# Mutating an antibody against a rattlesnake toxin

The target is the fused toxin protein of Sistrurus catenatus edwardsii.

Target sequence: QDPPRFCSLPAETGECRGRIPRFYYNSASKQCEQFFYSGCGGNANNFETKDQCHYTCVEKPGVCPPRPQQQGQEGKNCENDWKCPGQQKCCRYRGKTECKDAVFEKFASTTRTPTSIGSTPVGSSVPT

Starting antibody Fv, numbered sequentially along each chain: VH: QVQLQESGPGLVKPSETLSLTCTVSGFSSSTYEDHWVRQAPGKGLEWLGVIYSNGNTHYNTPFTSRLTISVDTSKNQFSLKLSSVTAADTAVYYCARSTPDSDYHWGQGTLVTVSS VL: EIVLTQSPDFQSVTPKEKVTITCRASQSVLNFLHWYQQKPDQSPKLLIKHASTLLSGIPSRFSGSGSGTDFTLTINSLEAEDAATYYCQQDYYNPITFGQGTKLEIK

Predicted starting complex, target first:
Amino acid sequence: QDPPRFCSLPAETGECRGRIPRFYYNSASKQCEQFFYSGCGGNANNFETKDQCHYTCVEKPGVCPPRPQQQGQEGKNCENDWKCPGQQKCCRYRGKTECKDAVFEKFASTTRTPTSIGSTPVGSSVPT
Amino acid sequence: QVQLQESGPGLVKPSETLSLTCTVSGFSSSTYEDHWVRQAPGKGLEWLGVIYSNGNTHYNTPFTSRLTISVDTSKNQFSLKLSSVTAADTAVYYCARSTPDSDYHWGQGTLVTVSS
Amino acid sequence: EIVLTQSPDFQSVTPKEKVTITCRASQSVLNFLHWYQQKPDQSPKLLIKHASTLLSGIPSRFSGSGSGTDFTLTINSLEAEDAATYYCQQDYYNPITFGQGTKLEIK
């Protein structure tokens, strides 16, 4: 339906003295943008990397399945993942879009690891 | 001290519009969400919808055609209108205001009975 | 929409015993799961937010745990005033949803 509800929160710097580059989802631009976080306070719309923000607020997790062989298998036409029900993704095939169940490849699952991309979304490090 | 209070008629006739107002006092943050939740007698809690401080709304799917949530910021109030009511809409109606950190402040609730 | 399934629906409990209530979400809500207590003719009272954060003024016998899809509310050494209906709530996705409730009674 929609991205996680915290994706609509404004970027919140907090009341500490740090200047830490972080990312937030800007619902007006529909893109993840950088802001400088103070190191304390704030809200869950606060990510260490742009990819973490992107795969939380812009796209649903997982990847599109391989193109189906037959046209009679079409799903709902869609503009983006959030126009698809549940955990389905909006997939493009031969210039058409349709909602499909996500597949999770080794590379898609690693976008959420604790190293550079794949940690749990930042919500737990900023009180939500 | 944050306080929320529902007001409006306790009896509404079938097919008419249920109209409630929530008055908020003691709240100082500029970022919040205003919710309506209801509970039919003896049943669980049902979220109806929300209005964000920027004026955007989101209604629970069964209510999208009948529900309107609005605000009057000059009076620190937000309102519920539910059209075309039936006996199934008889419930205690709660208003609530939440912060981004999931602090929910609830009103006392008001019983609305739909009966001819 | 996220379905929250609580267990048990009902439990009759002797004072001083430990009570465990579970809430299972149909898909991950991370830690965006909150617990409420509701007594007859009262509004819901927030006990625990974000799975495990106890609200100010709530007795320390209440605790919460879990993340993702499986969550637990625990009452250590039940008191008579804890007789109530308990609800879990998720606010990770719209629509916001509640579990069906767990009613606790005193034996």

Every structure here, like every gain, loss or neutral result, is a computational estimate rather than a measurement.

## 1. What do light Q27L, F32N and H50L do?

They are predicted to weaken binding greatly. In the starting design, light Q27 hydrogen-bonds to target Q87 and light F32 rests against target F6, while light H50 has no regular partner. The candidate cannot be placed reliably on the target, so the lost aromatic contact is only one possible cause.

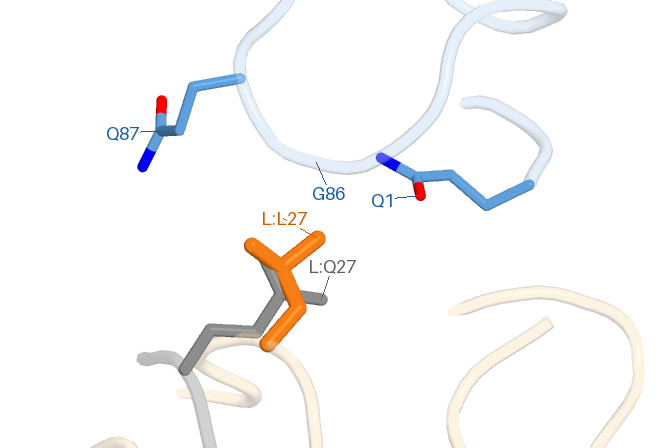
Light Q27L near target Q1, G86 and Q87, with the old side chain gray, the new one orange and target residues blue. In every panel, a dashed line is a polar contact in that particular model; the text goes by what most predictions agree on, which may be fewer bonds.

## 2. How about heavy D101L with light L30Y and Y93H?

This candidate comes out behind the start in the prediction. Heavy L101 finds target S119, and light Y30 trades target P121 for P114 through S116. Light H93 keeps the tyrosine's contacts with target P3 and P4 and adds hydrogen bonds to Q1 and D2. However, the antibody shifts and light D91 loses its backbone hydrogen bond to target R5. Extra contacts alone do not make a better design.

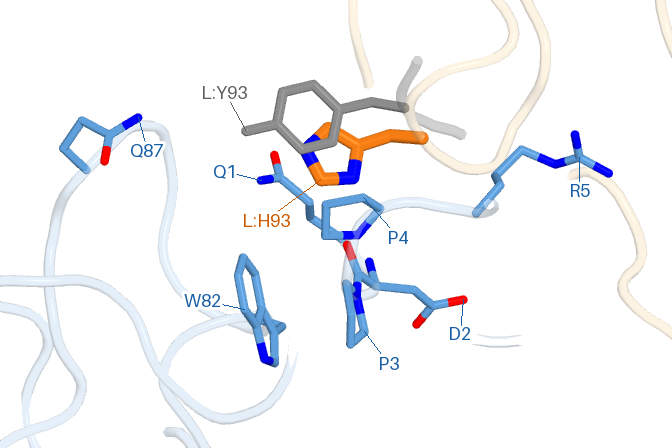
Light Y93H beside target Q1 through R5.

## 3. What happens with heavy Y52Q plus light L30N and I96V?

Predicted binding is improved, and this becomes the running best. In CDR-H2, heavy Y52 only grazes target R5, whereas the slimmer, flexible glutamine hydrogen-bonds to target S8. Light N30 gives up target P121, light V96 stays against target R5, and a shift in pose costs heavy H58 its bond to target D2. The S8 bond may explain the gain, but no mutation is isolated.

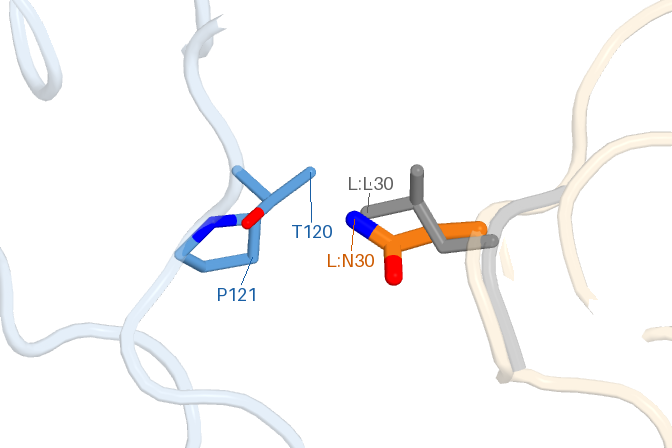
Light L30N near target T120 and P121.

## 4. Where do heavy V50I and D101I with light N30F lead?

The combination is computed to be slightly unfavorable. Heavy I50, like the valine, only brushes target R5. Two previously idle positions reach the target's tail: heavy I101 meets I117, and light F30 meets T113 and P114. Light F32 meanwhile loses target A44, so these hydrophobic additions may come at the expense of the existing fit.

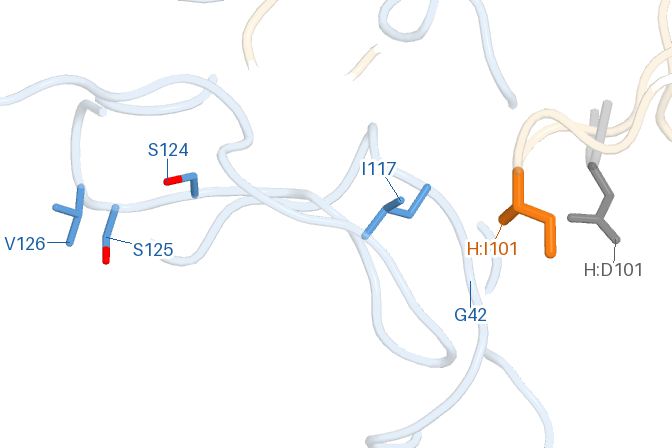
Heavy D101I with target G42, I117 and S124 through V126.

## 5. What about serines, as heavy D101S with light Y93S and N94S?

Predicted binding is sharply reduced. In the running best's CDR-L3, light Y93 lies along target Q1, P3 and P4, and light N94 hydrogen-bonds to target R5. Serines may be too short to replace both, though the candidate yields no trustworthy arrangement to check.

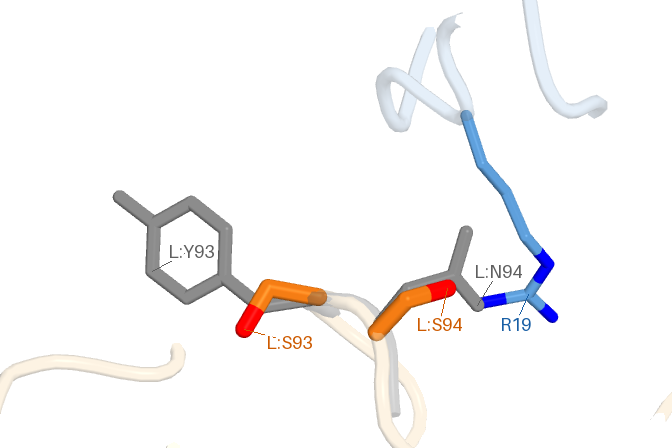
Light Y93S and N94S with target R19, the old binder overlaid on the new pose.

## 6. How does heavy D101S fare with light N30E and Y93S?

The set is predicted to be harmful. Light E30 forms a salt bridge with target R112, where the asparagine has no partner. Light S93 bonds to the backbone of target D2 but gives up the ring's contacts with Q1, P3 and P4. As the antibody moves, heavy T31 leaves target P10 and light F32 leaves target A44. The new polar contacts apparently do not repay the lost packing.

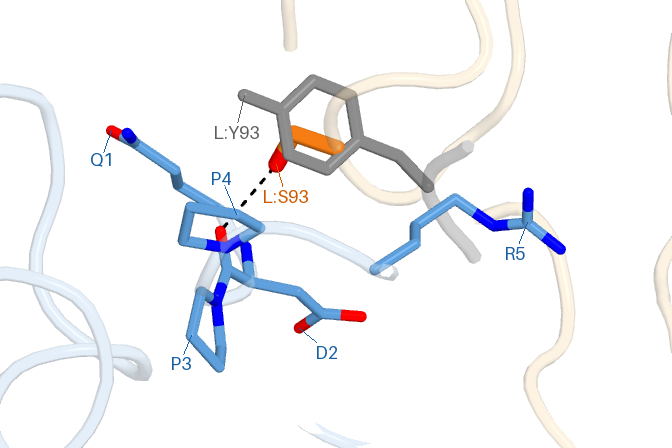
Light Y93S alongside target Q1 through R5.

## 7. What is the effect of heavy V50E and H58Y with light N94Y?

They come out far behind in the prediction. Heavy V50 and H58 only skim target R5 and D2, respectively, but light N94 both leans on and hydrogen-bonds to R5. A bulky tyrosine may not fit there, although without a dependable pose this remains a guess.

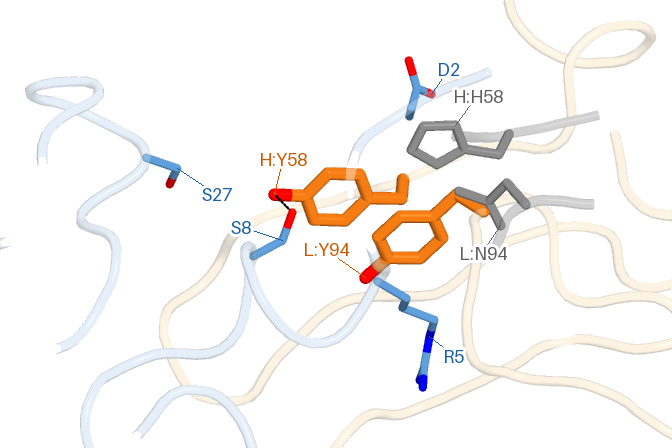
Light N94Y and heavy H58Y with target D2, R5, S8 and S27.

## 8. What does light N30F do alone?

It is predicted to weaken binding. Unlike the asparagine, the ring reaches target T111 and P114, but heavy T31 loses target P10 and light F32 loses target A44. As in candidate 4, an aromatic here seems to gain the tail while loosening contacts elsewhere.

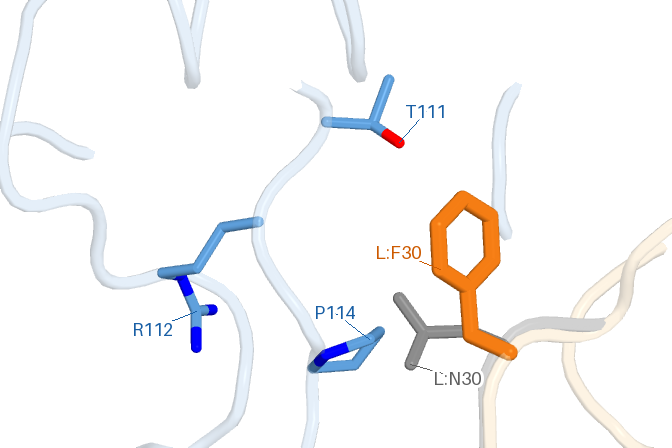
Light N30F near target T111, R112 and P114, the old binder overlaid on the new pose.

## 9. And heavy D101S with light N30L and V96I?

This candidate is computed to be favorable and becomes the running best, restoring the original light chain. Light L30 now brushes target S119 through P121, and light I96 keeps the valine's contact with target R5. Heavy residue 101 has no consistent partner before or after, and light D91 loses its backbone bond to target R5. The contacts do not explain the gain.

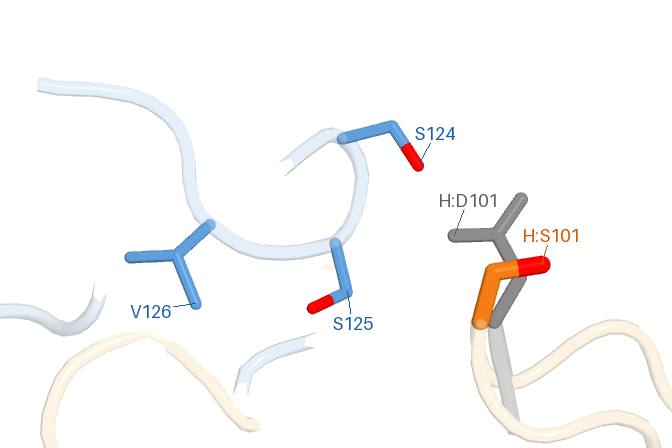
Heavy D101S near target S124, S125 and V126.

## 10. What comes of heavy P100N?

Predicted binding is essentially unchanged, so the proline stays. At this CDR-H3 position, proline touches target L9 and N43. Asparagine keeps L9 and hydrogen-bonds to target E12, but the N43 contact goes and heavy T31 slips off target P10. These changes may cancel.

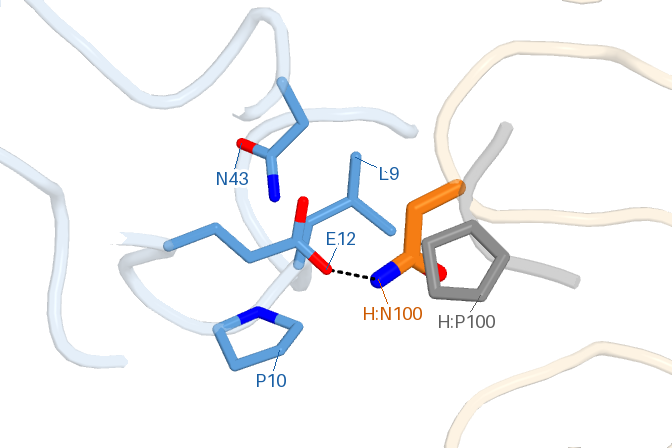
Heavy P100N among target L9, P10, E12 and N43.

## 11. How do heavy T31S and light L30N and I96V compare?

Together they are predicted to be roughly harmless, and are not kept. Light N30 replaces a glancing contact with hydrogen bonds to the target backbone at I117 through S119, and light V96 still meets target R5. Perhaps offsetting the new bonds, heavy S31, lacking threonine's methyl group, loses target P10, and heavy Q52 releases target S8.

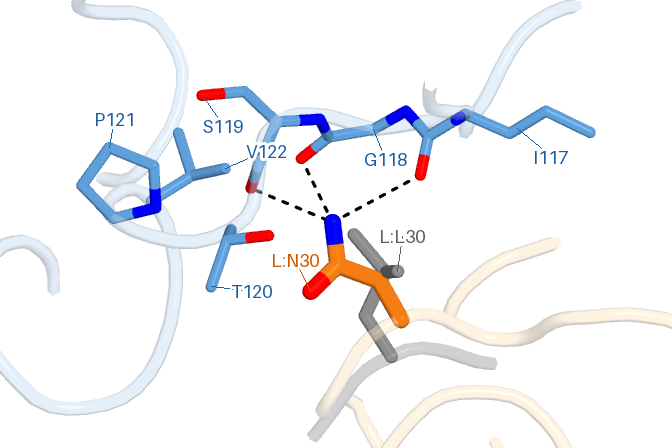
Light L30N along target I117 through V122.

## 12. What follows from heavy Q52R with light F32I and Y93S?

This candidate is computed to be strongly unfavorable. Heavy R52 keeps a bond to target S8 and adds one to its backbone. Light I32 holds target F6 but loses A44, and light S93 exchanges target P3 and P4 for a bond to D2's backbone. Removing two aromatic rings at once plausibly costs more than the hydrogen bonds return.

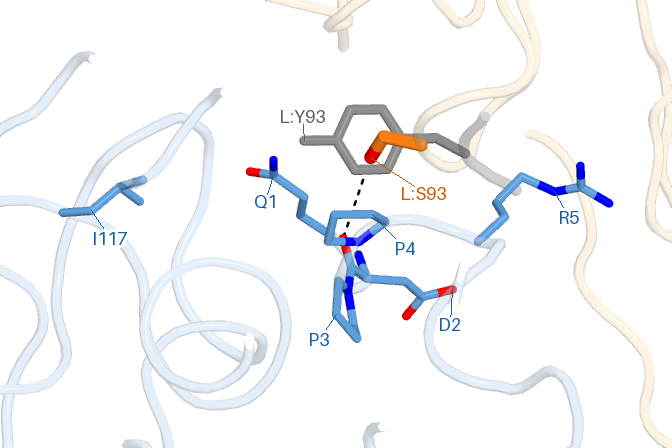
Light Y93S with target Q1 through R5 and I117.

## 13. What does heavy P100H change?

It is predicted to strengthen binding and joins the running best. Where proline meets target L9 and N43, histidine lies against L9, P10 and E12 and hydrogen-bonds to E12. Heavy T31 switches from target P10 to E12. This lone mutation earns the credit. Since asparagine also bonds to E12 without a gain, the ring's broader packing probably makes the difference.

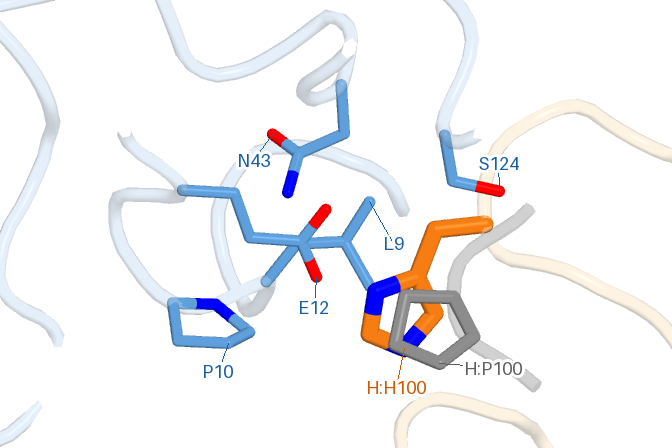
Heavy P100H among target L9, P10, E12 and N43.

## 14. What about heavy S101N with light N31T and Y93N?

The prediction comes out about level, and the running best stands. Heavy N101 swaps a faint touch on target G123 for a bond to G42's backbone, while light residue 31 remains peripheral. Light N93 trades packing along target Q1, P3 and P4 for a bond to D2's backbone. In this company, at least, the tyrosine appears replaceable.

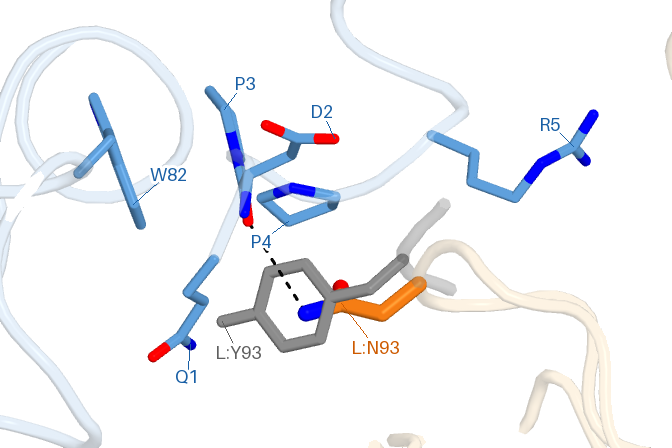
Light Y93N with target Q1 through R5 and W82.

## What does this target want from a binder?

The overall best is candidate 13, which carries heavy Y52Q, P100H and D101S with the original light chain. It comes out far ahead of the start in the prediction, and its interface is modelled with moderate confidence.

Final sequence: VH: QVQLQESGPGLVKPSETLSLTCTVSGFSSSTYEDHWVRQAPGKGLEWLGVIQSNGNTHYNTPFTSRLTISVDTSKNQFSLKLSSVTAADTAVYYCARSTHSSDYHWGQGTLVTVSS VL: EIVLTQSPDFQSVTPKEKVTITCRASQSVLNFLHWYQQKPDQSPKLLIKHASTLLSGIPSRFSGSGSGTDFTLTINSLEAEDAATYYCQQDYYNPITFGQGTKLEIK

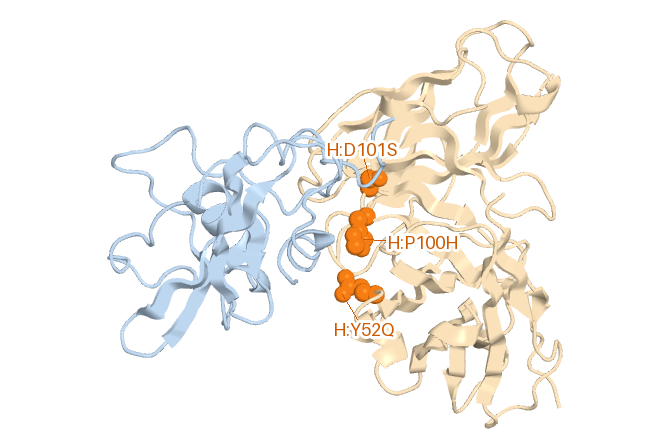
The final complex, with the target pale blue, the binder pale orange and side chains that differ from the start as orange spheres.

The predictions favor a grip on the target's N-terminal stretch, centered on R5. That arginine takes a salt bridge from acidic heavy E33, a hydrogen bond from the amide of light N94 and a backbone bond from light Y92, whose ring covers target P4 and F6. Either isoleucine or valine at light 96 supplies a branched, nonpolar neighbor for R5.

Nearby, they favor a ring that can hydrogen-bond at heavy 100, facing target L9, P10 and E12. Glutamine at heavy 52 for target S8, phenylalanine at light 32 for target F6 and A44, and a small, neutral residue at heavy 101 also look suitable, though that evidence comes from combined mutations.

The predictions discourage aromatics at light 30 and chasing the target's tail at the expense of existing packing. Every candidate that replaces light F32 or N94 falls far behind, and none that replaces light Y93 comes out ahead, although other mutations always accompany these changes.